The target is a bacterial DNA alkylation repair enzyme, or possibly one domain of it. The site is a mostly helical surface where tryptophans and other hydrophobic side chains lie among lysines, arginines and glutamates.

Target sequence: MVDTTAPQIVGDYLYQHQEKLPLLFNYLHSSDLWERRIAIVATWTFIKHDEFAPTLKIAKLLLGDKHDLIHKAIGWMLREVYKKDANICKNFLRENYTQLPRTTLRYAIERMPESERLRYLKKEF

Starting nanobody: QVQLVESGGGLVQSGDSLRLSCTASGRTDIIVEMGWYRQAPGKRRELVADIDINGYEYYADSVKGRFTISRDNTKDTVYLQMNSLKPEDTAVYYCNAFYFLDFEKYWGKGTQVTVSS

Predicted starting complex, target first:
């Protein structure tokens, strides 16, 4: 059974001990899918405090992951960034566009106005 | 399998209040976020408000200060208190639930809210 407790515990700990952020490398390189989910979802705590760099760094490192649940998790975290600061999210999408899984892109842009969302889907930004 | 059932819609006059509720059932795994969207005729479905499992609330600009979202995690139920209703709030209101296991949103069938001037 999966719950959000482990990512939030890890995220809260790392927020209080930011010199230990590199511990996420243990999770993002894991062969265990659930540990790779922790690596990206743990950054949610930072987003809630308006700190986006951990999310953007981990998201970029996980863009090559082949699992659909990781594509969705990255997309979800980018959507959370968008809710806080749309330009930061948009810059990430533009800079990494060719490496984004389509699912990740669709999740990340869900809150955009329809005309802008369609431009991102077609790479017309 | 997942069912979301909205209630509380109706016909009211401008300035009135309504309280919507929505209960999710059919799964026992964690719901990370519950929310309300609305769709007026000829328009795209738009976000009204959502609330995550930790109680963080997000509102569309058009409803800030008038609408309040809340959530009862023990009942998998989300509420929308809609105050100072305006005719432009007229729409079908859809509940959703976003589940952690599959990162998917599930939708209710909607409840009509009509605000006459």
């Amino acid at each position: 059974m999966v719950d959000t407790t482990a990512p939030q515990i890890v995220g809260d700990y790392l927020y209080q001990h930011q010199e230990k952020l590199p511990l996420l490398f243990n999770y993002l390189h894991s062969s265990d899918l659930w540990e790779r989910r922790i690596a990206i979802v743990a950054t949610w705590t930072f987003i809630k405090h308006d700190e986006f760099a951990p999310t953007l760094k981990i998201a970029k490192l996980l863009l090559g992951d082949k699992h659909d649940l990781i594509h969705k998790a990255i997309g979800w975290m980018l959507r959370e960034v968008y809710k806080k600061d749309a330009n930061i999210c948009k810059n990430f999408l533009r800079e990494n566009y060719t490496q984004l899984p389509r699912t990740t892109l669709r999740y990340a842009i869900e809150r955009m106005p329809e005309s802008e969302r369609l431009r991102y889907l077609k790479k017309e930004f | 399998q997942v069912q979301l059932v909205e209630s509380g819609g109706g016909l009211v006059q401008s300035g009135d209040s309504l309280r919507l509720s929505c209960t999710a059932s059919g799964r026992t795994d964690i719901i990370v976020e519950m929310g309300w969207y609305r769709q007026a005729p000829g328009k795209r479905r738009e976000l009204v408000a959502d609330i995550d499992i930790n109680g963080y609330e997000y509102y569309a600009d058009s409803v800030k200060g008038r609408f309040t979202i809340s959530r009862d995690n023990t009942k998998d139920t989300v509420y929308l208190q809609m105050n100072s209703l305006k005719p432009e709030d007229t729409a079908v209101y859809y509940c959703n639930a976003f589940y952690f296991l599959d990162f998917e949103k599930y939708w209710g069938k909607g409840t009509q809210v009509t605000v006459s001037s």

Residues are numbered sequentially along each chain, not by an antibody scheme. All structures and outcomes here are model predictions, and experiments could disagree.

The first design makes Asn54Phe in the binder's CDR2, where asparagine only grazes the target's Gln8, Trp44 and Lys48. The change is predicted to make the binder far more potent, so it enters the parent sequence, the best design so far. Phenylalanine rests against those same residues, and the binder's neighboring Ile53 now meets Trp44. The ring probably buries surface that the small amide leaves uncovered.

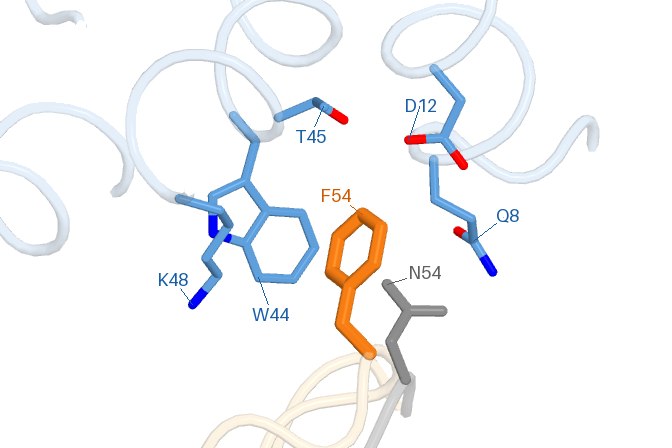
Asn54Phe near target Gln8, Trp44 and Lys48, with the old side chain gray, the new one orange and target residues blue. Here and below, any dashes link polar atoms that lie close in one sampled model; the text counts only contacts that most of the models share.

Next is Phe103Glu in CDR3. The phenylalanine lies against the target's Arg37, Val41, Leu69, Lys72, Ala73 and Trp76, and its backbone hydrogen-bonds to Tyr107. Introducing glutamate is expected to leave binding about intact, and the parent sequence stands. Glutamate gives up Val41 and Trp76 but forms a salt bridge with Arg37 and a hydrogen bond to Ala73's backbone, which may offset the lost packing.

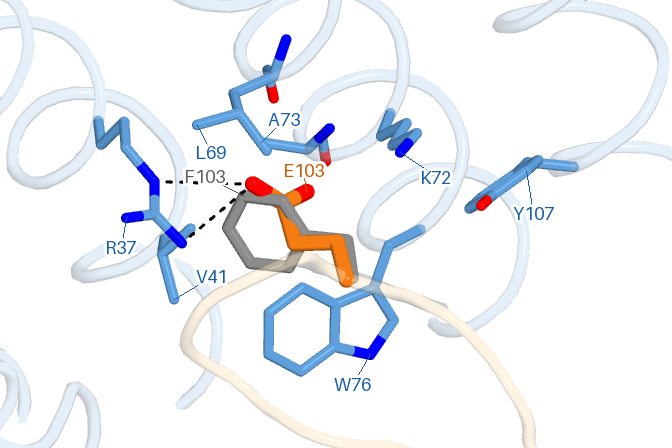
Phe103Glu among target Arg37, Val41, Leu69, Lys72, Ala73, Trp76 and Tyr107.

Glu33Asp shortens a CDR1 acid that forms salt bridges with the target's Lys83 and Arg111 while sitting near its Glu80. Here predicted binding worsens sharply, and the change is dropped. Aspartate loses the bridges yet stays close to Glu80, so it apparently keeps the repulsion without reaching the positive charges.

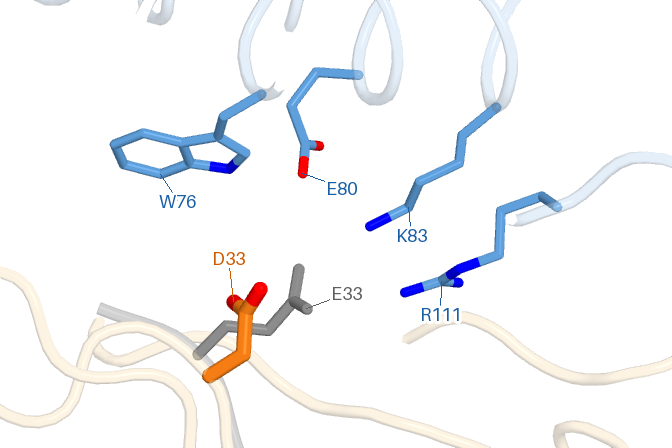
Glu33Asp with target Trp76, Glu80, Lys83 and Arg111.

Asp52Glu lengthens a CDR2 acid that touches the target's Trp44, pairs with Lys48 and also lies near Glu80. What happens to modelled binding is that it goes far down, so aspartate stays. Glutamate switches from Lys48 to Lys83, while the binder's Asp50 and Tyr58 lose their contacts with Lys83. The longer side chain seems to compete with its own neighbors.

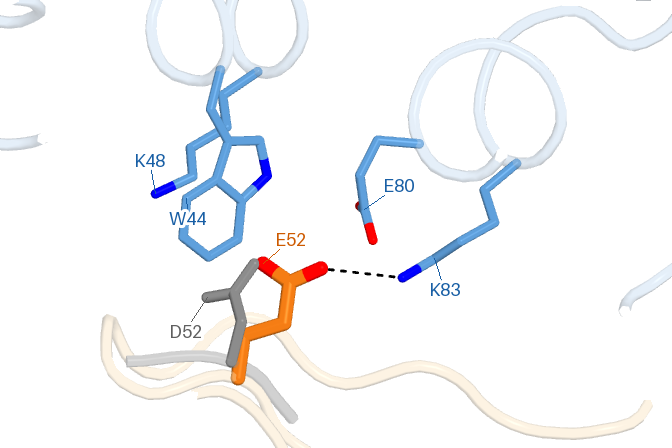
Asp52Glu with target Trp44, Lys48, Glu80 and Lys83.

Phe98Leu replaces a CDR3 ring that sits against the target's Trp76 and Tyr107. The prediction is a less potent binder, and the change is set aside. Leucine keeps Trp76 but misses Tyr107, and the binder's framework Tyr37 loses a hydrogen bond to the target's Glu110. Despite new contacts elsewhere, leucine may be too small to span this gap.

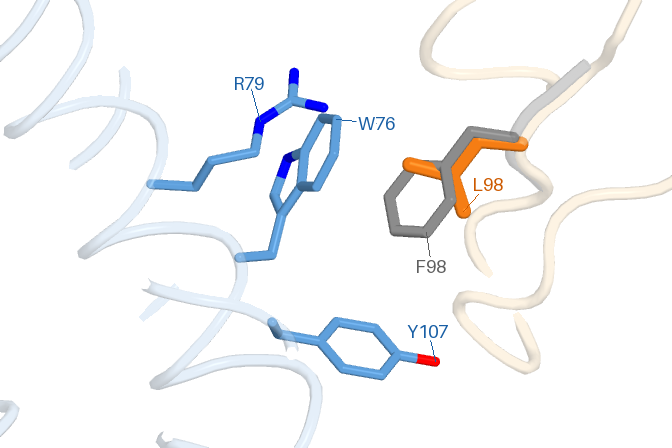
Phe98Leu with target Trp76, Arg79 and Tyr107.

Back in CDR2, Asp50Leu swaps out an acid that pairs with the target's Lys83 and Arg111. Introducing leucine is predicted to lower binding greatly, so it is not kept. No reliable bound arrangement emerges, leaving no new contacts to read. Plausibly, those positive charges need an acidic partner here.

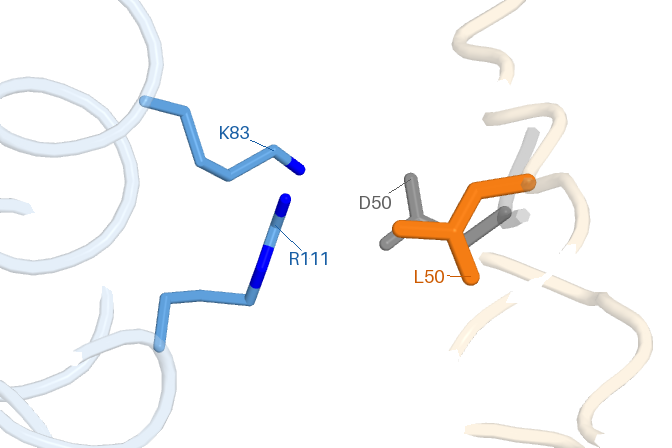
Asp50Leu with target Lys83 and Arg111.

Asp102Asn removes a charge from a CDR3 residue that only brushes the target's Leu69 and Lys72. Computed binding worsens, and the parent sequence keeps aspartate. Asparagine makes the same faint contacts, so these do not explain the result. A longer-range attraction to Lys72 is one possibility.

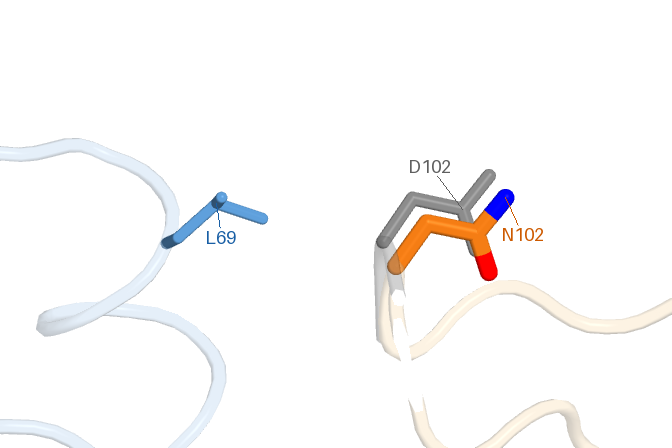
Asp102Asn beside target Leu69.

The next design combines Glu33Gln and Phe54Ile. In the parent sequence, Glu33 bridges to the target's Lys83 and Arg111, and Phe54 covers Gln8, Trp44 and Lys48. Predicted binding goes far down, and neither change is kept. The complex cannot be placed with confidence. Losing the charge or the ring could each be costly, but this design cannot separate them.

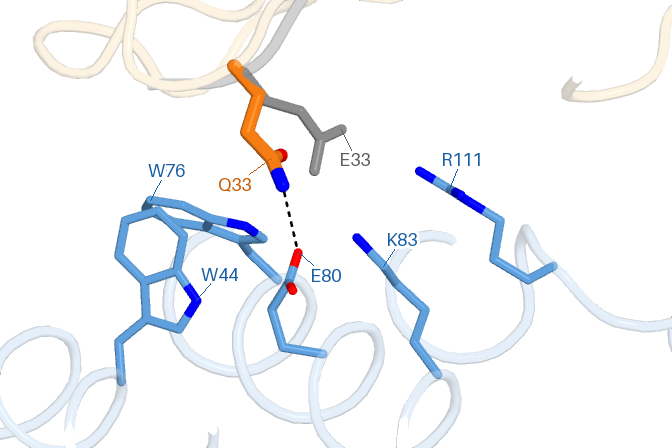
Glu33Gln with target Trp44, Trp76, Glu80, Lys83 and Arg111.

Phe100Gln alters a CDR3 residue that contacts the target's Pro7, Trp34, Val41 and Trp76 and hydrogen-bonds through its backbone to Arg37. The binder comes out more potent in the prediction, and this becomes the parent sequence. Glutamine retains only the backbone bond, so the contacts do not account for the gain. Perhaps a slimmer, polar side chain fits more easily beside the target's N-terminus.

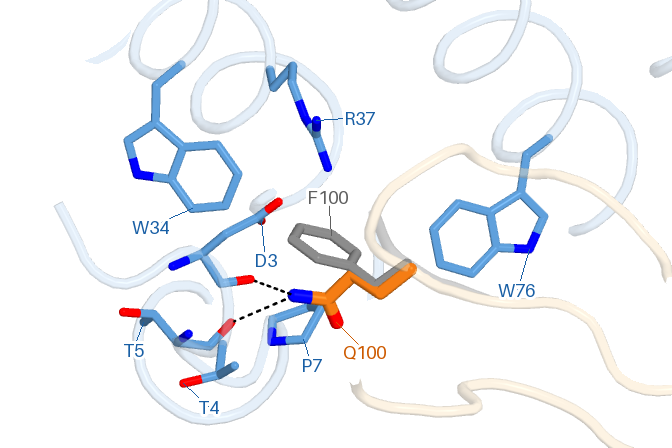
Phe100Gln with target Asp3, Thr4, Thr5, Pro7, Trp34, Arg37 and Trp76.

Asp50Trp returns to the binder acid that pairs with the target's Lys83 and Arg111. Introducing tryptophan is expected to lower binding, and it is left out. The ring leans on Lys83, but the salt bridges vanish and the binder's Leu47 loses touch with Arg111. As with leucine, hydrophobic bulk seems a poor substitute for the charge.

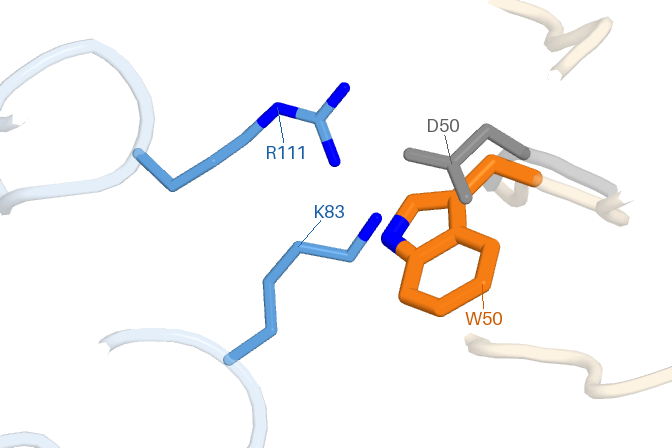
Asp50Trp with target Lys83 and Arg111.

Ile30Gly strips a CDR1 side chain that has no consistent contact with the target. Modelled binding improves, and the change joins the parent sequence. Glycine only skims the target's Thr4, but the binder's Gln100 gains a hydrogen bond to Thr4's backbone. Extra room or flexibility may let the loops settle against this segment.

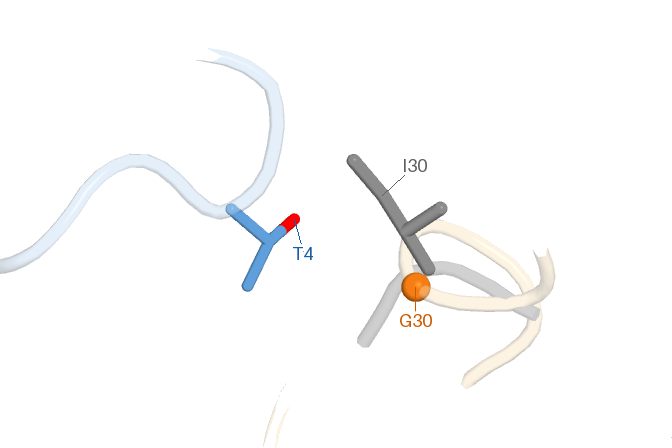
Ile30Gly beside target Thr4.

Phe103Leu revisits the binder ring lying among the target's Arg37, Val41, Leu69, Lys72, Ala73 and Trp76. Predicted binding stays about where it is, and phenylalanine remains. Leucine loses Arg37 and Val41 but holds the rest, including the backbone bond to Tyr107. Since glutamate is tolerated too, that bond and partial filling of the pocket may matter more than aromaticity.

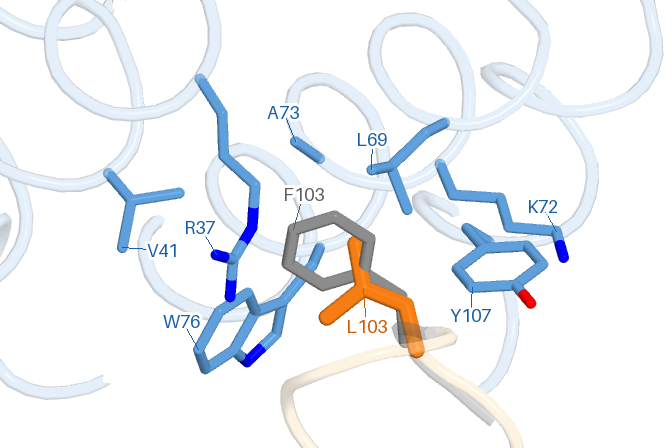
Phe103Leu among target Arg37, Val41, Leu69, Lys72, Ala73, Trp76 and Tyr107.

Val32Trp enlarges a CDR1 residue tucked against the target's Trp44 and Trp76. The binder is predicted to be far less potent, so valine stays. Tryptophan adds contact with Pro7 and Val41, but the binder's Ile53 and Gln100 lose their packing and hydrogen bond, respectively, with the target's Gln8. The bulky ring probably crowds its neighbors out of place.

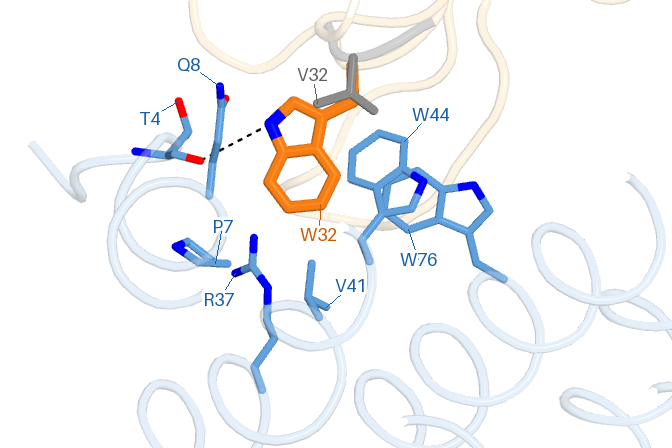
Val32Trp with target Thr4, Pro7, Gln8, Arg37, Val41, Trp44 and Trp76.

Asp29Ser in CDR1 and Tyr56Asp in CDR2 arrive together. Asp29 hardly meets the target's Thr4, while Tyr56 lies along its Lys48. Introducing the pair is expected to raise binding, and both enter the parent sequence. Ser29 makes no lasting contact, whereas Asp56 stays against Lys48 and adds a salt bridge to it. That bridge is a plausible cause, though neither change is tested alone.

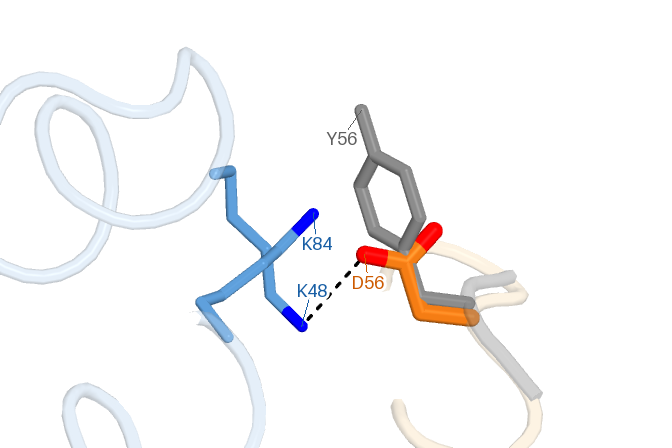
Tyr56Asp with target Lys48 and Lys84.

Another design pairs Gln100Gly with Phe103Leu in CDR3. By now Gln100 hydrogen-bonds to the target's Thr4, Gln8 and Arg37 and touches Trp76, while Phe103 occupies its pocket beside Ala73. Computed binding worsens greatly, and both changes are discarded. Gly100 loses the hydrogen bonds, Leu103 touches only Trp76 and Tyr107, and the binder's Glu104 lets go of the target's Lys72. Phe103Leu alone is roughly neutral in an earlier parent sequence, so suspicion falls on glycine or the combination, perhaps through a loosened loop.

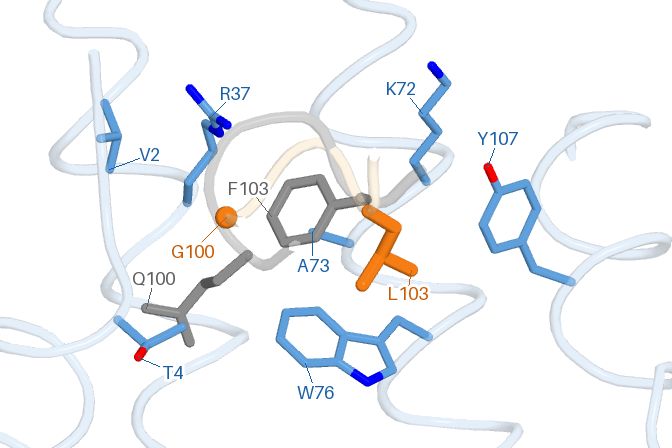
Gln100Gly and Phe103Leu with target Val2, Thr4, Arg37, Lys72, Ala73, Trp76 and Tyr107.

Glu104Tyr replaces the CDR3 acid that forms a salt bridge with the target's Lys72. Predicted binding goes far down, so glutamate stays. Tyrosine finds no stable partner, and the binder's Leu101 and Phe103 lose their backbone bond and packing, respectively, with the target's Arg37. The salt bridge likely helps position the whole loop.

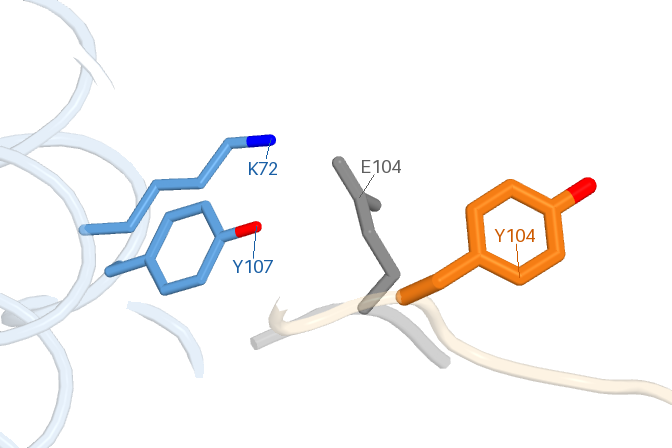
Glu104Tyr with target Lys72 and Tyr107.

The best design overall carries Asp29Ser, Ile30Gly, Asn54Phe, Tyr56Asp and Phe100Gln. It is predicted to bind far better than the starting nanobody, with a confidently modelled interface.

Final sequence: QVQLVESGGGLVQSGDSLRLSCTASGRTSGIVEMGWYRQAPGKRRELVADIDIFGDEYYADSVKGRFTISRDNTKDTVYLQMNSLKPEDTAVYYCNAFYQLDFEKYWGKGTQVTVSS

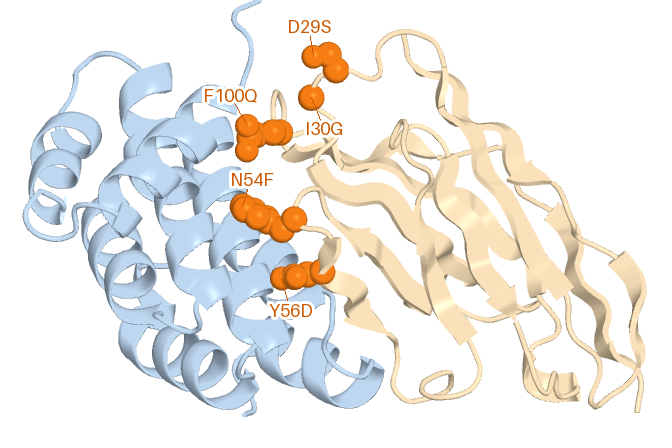
The final complex, with the target pale blue, the binder pale orange and side chains that differ from the start as orange spheres.

For this target, the predictions favor well-placed acids facing its lysines and arginines: binder Glu33 and Asp50 toward Lys83 and Arg111, Asp52 and possibly Asp56 toward Lys48, and Glu104 toward Lys72. Asp102 is also preferred over its amide. Length matters as well as charge, since swapping aspartate and glutamate at 33 or 52 is predicted to be very costly.

They also favor hydrophobic groups sized to their spaces: binder Phe54 against the target's Trp44 and Lys48, Phe98 against Trp76, and a compact Val32 between those tryptophans. Near the target's N-terminus, they prefer glycine at binder position 30 and glutamine at 100, while 103 accepts phenylalanine, leucine or glutamate as single changes. The things to avoid are trading salt-bridging acids for hydrophobic side chains, adding bulk at 32, shrinking 98, and trimming 100 and 103 together.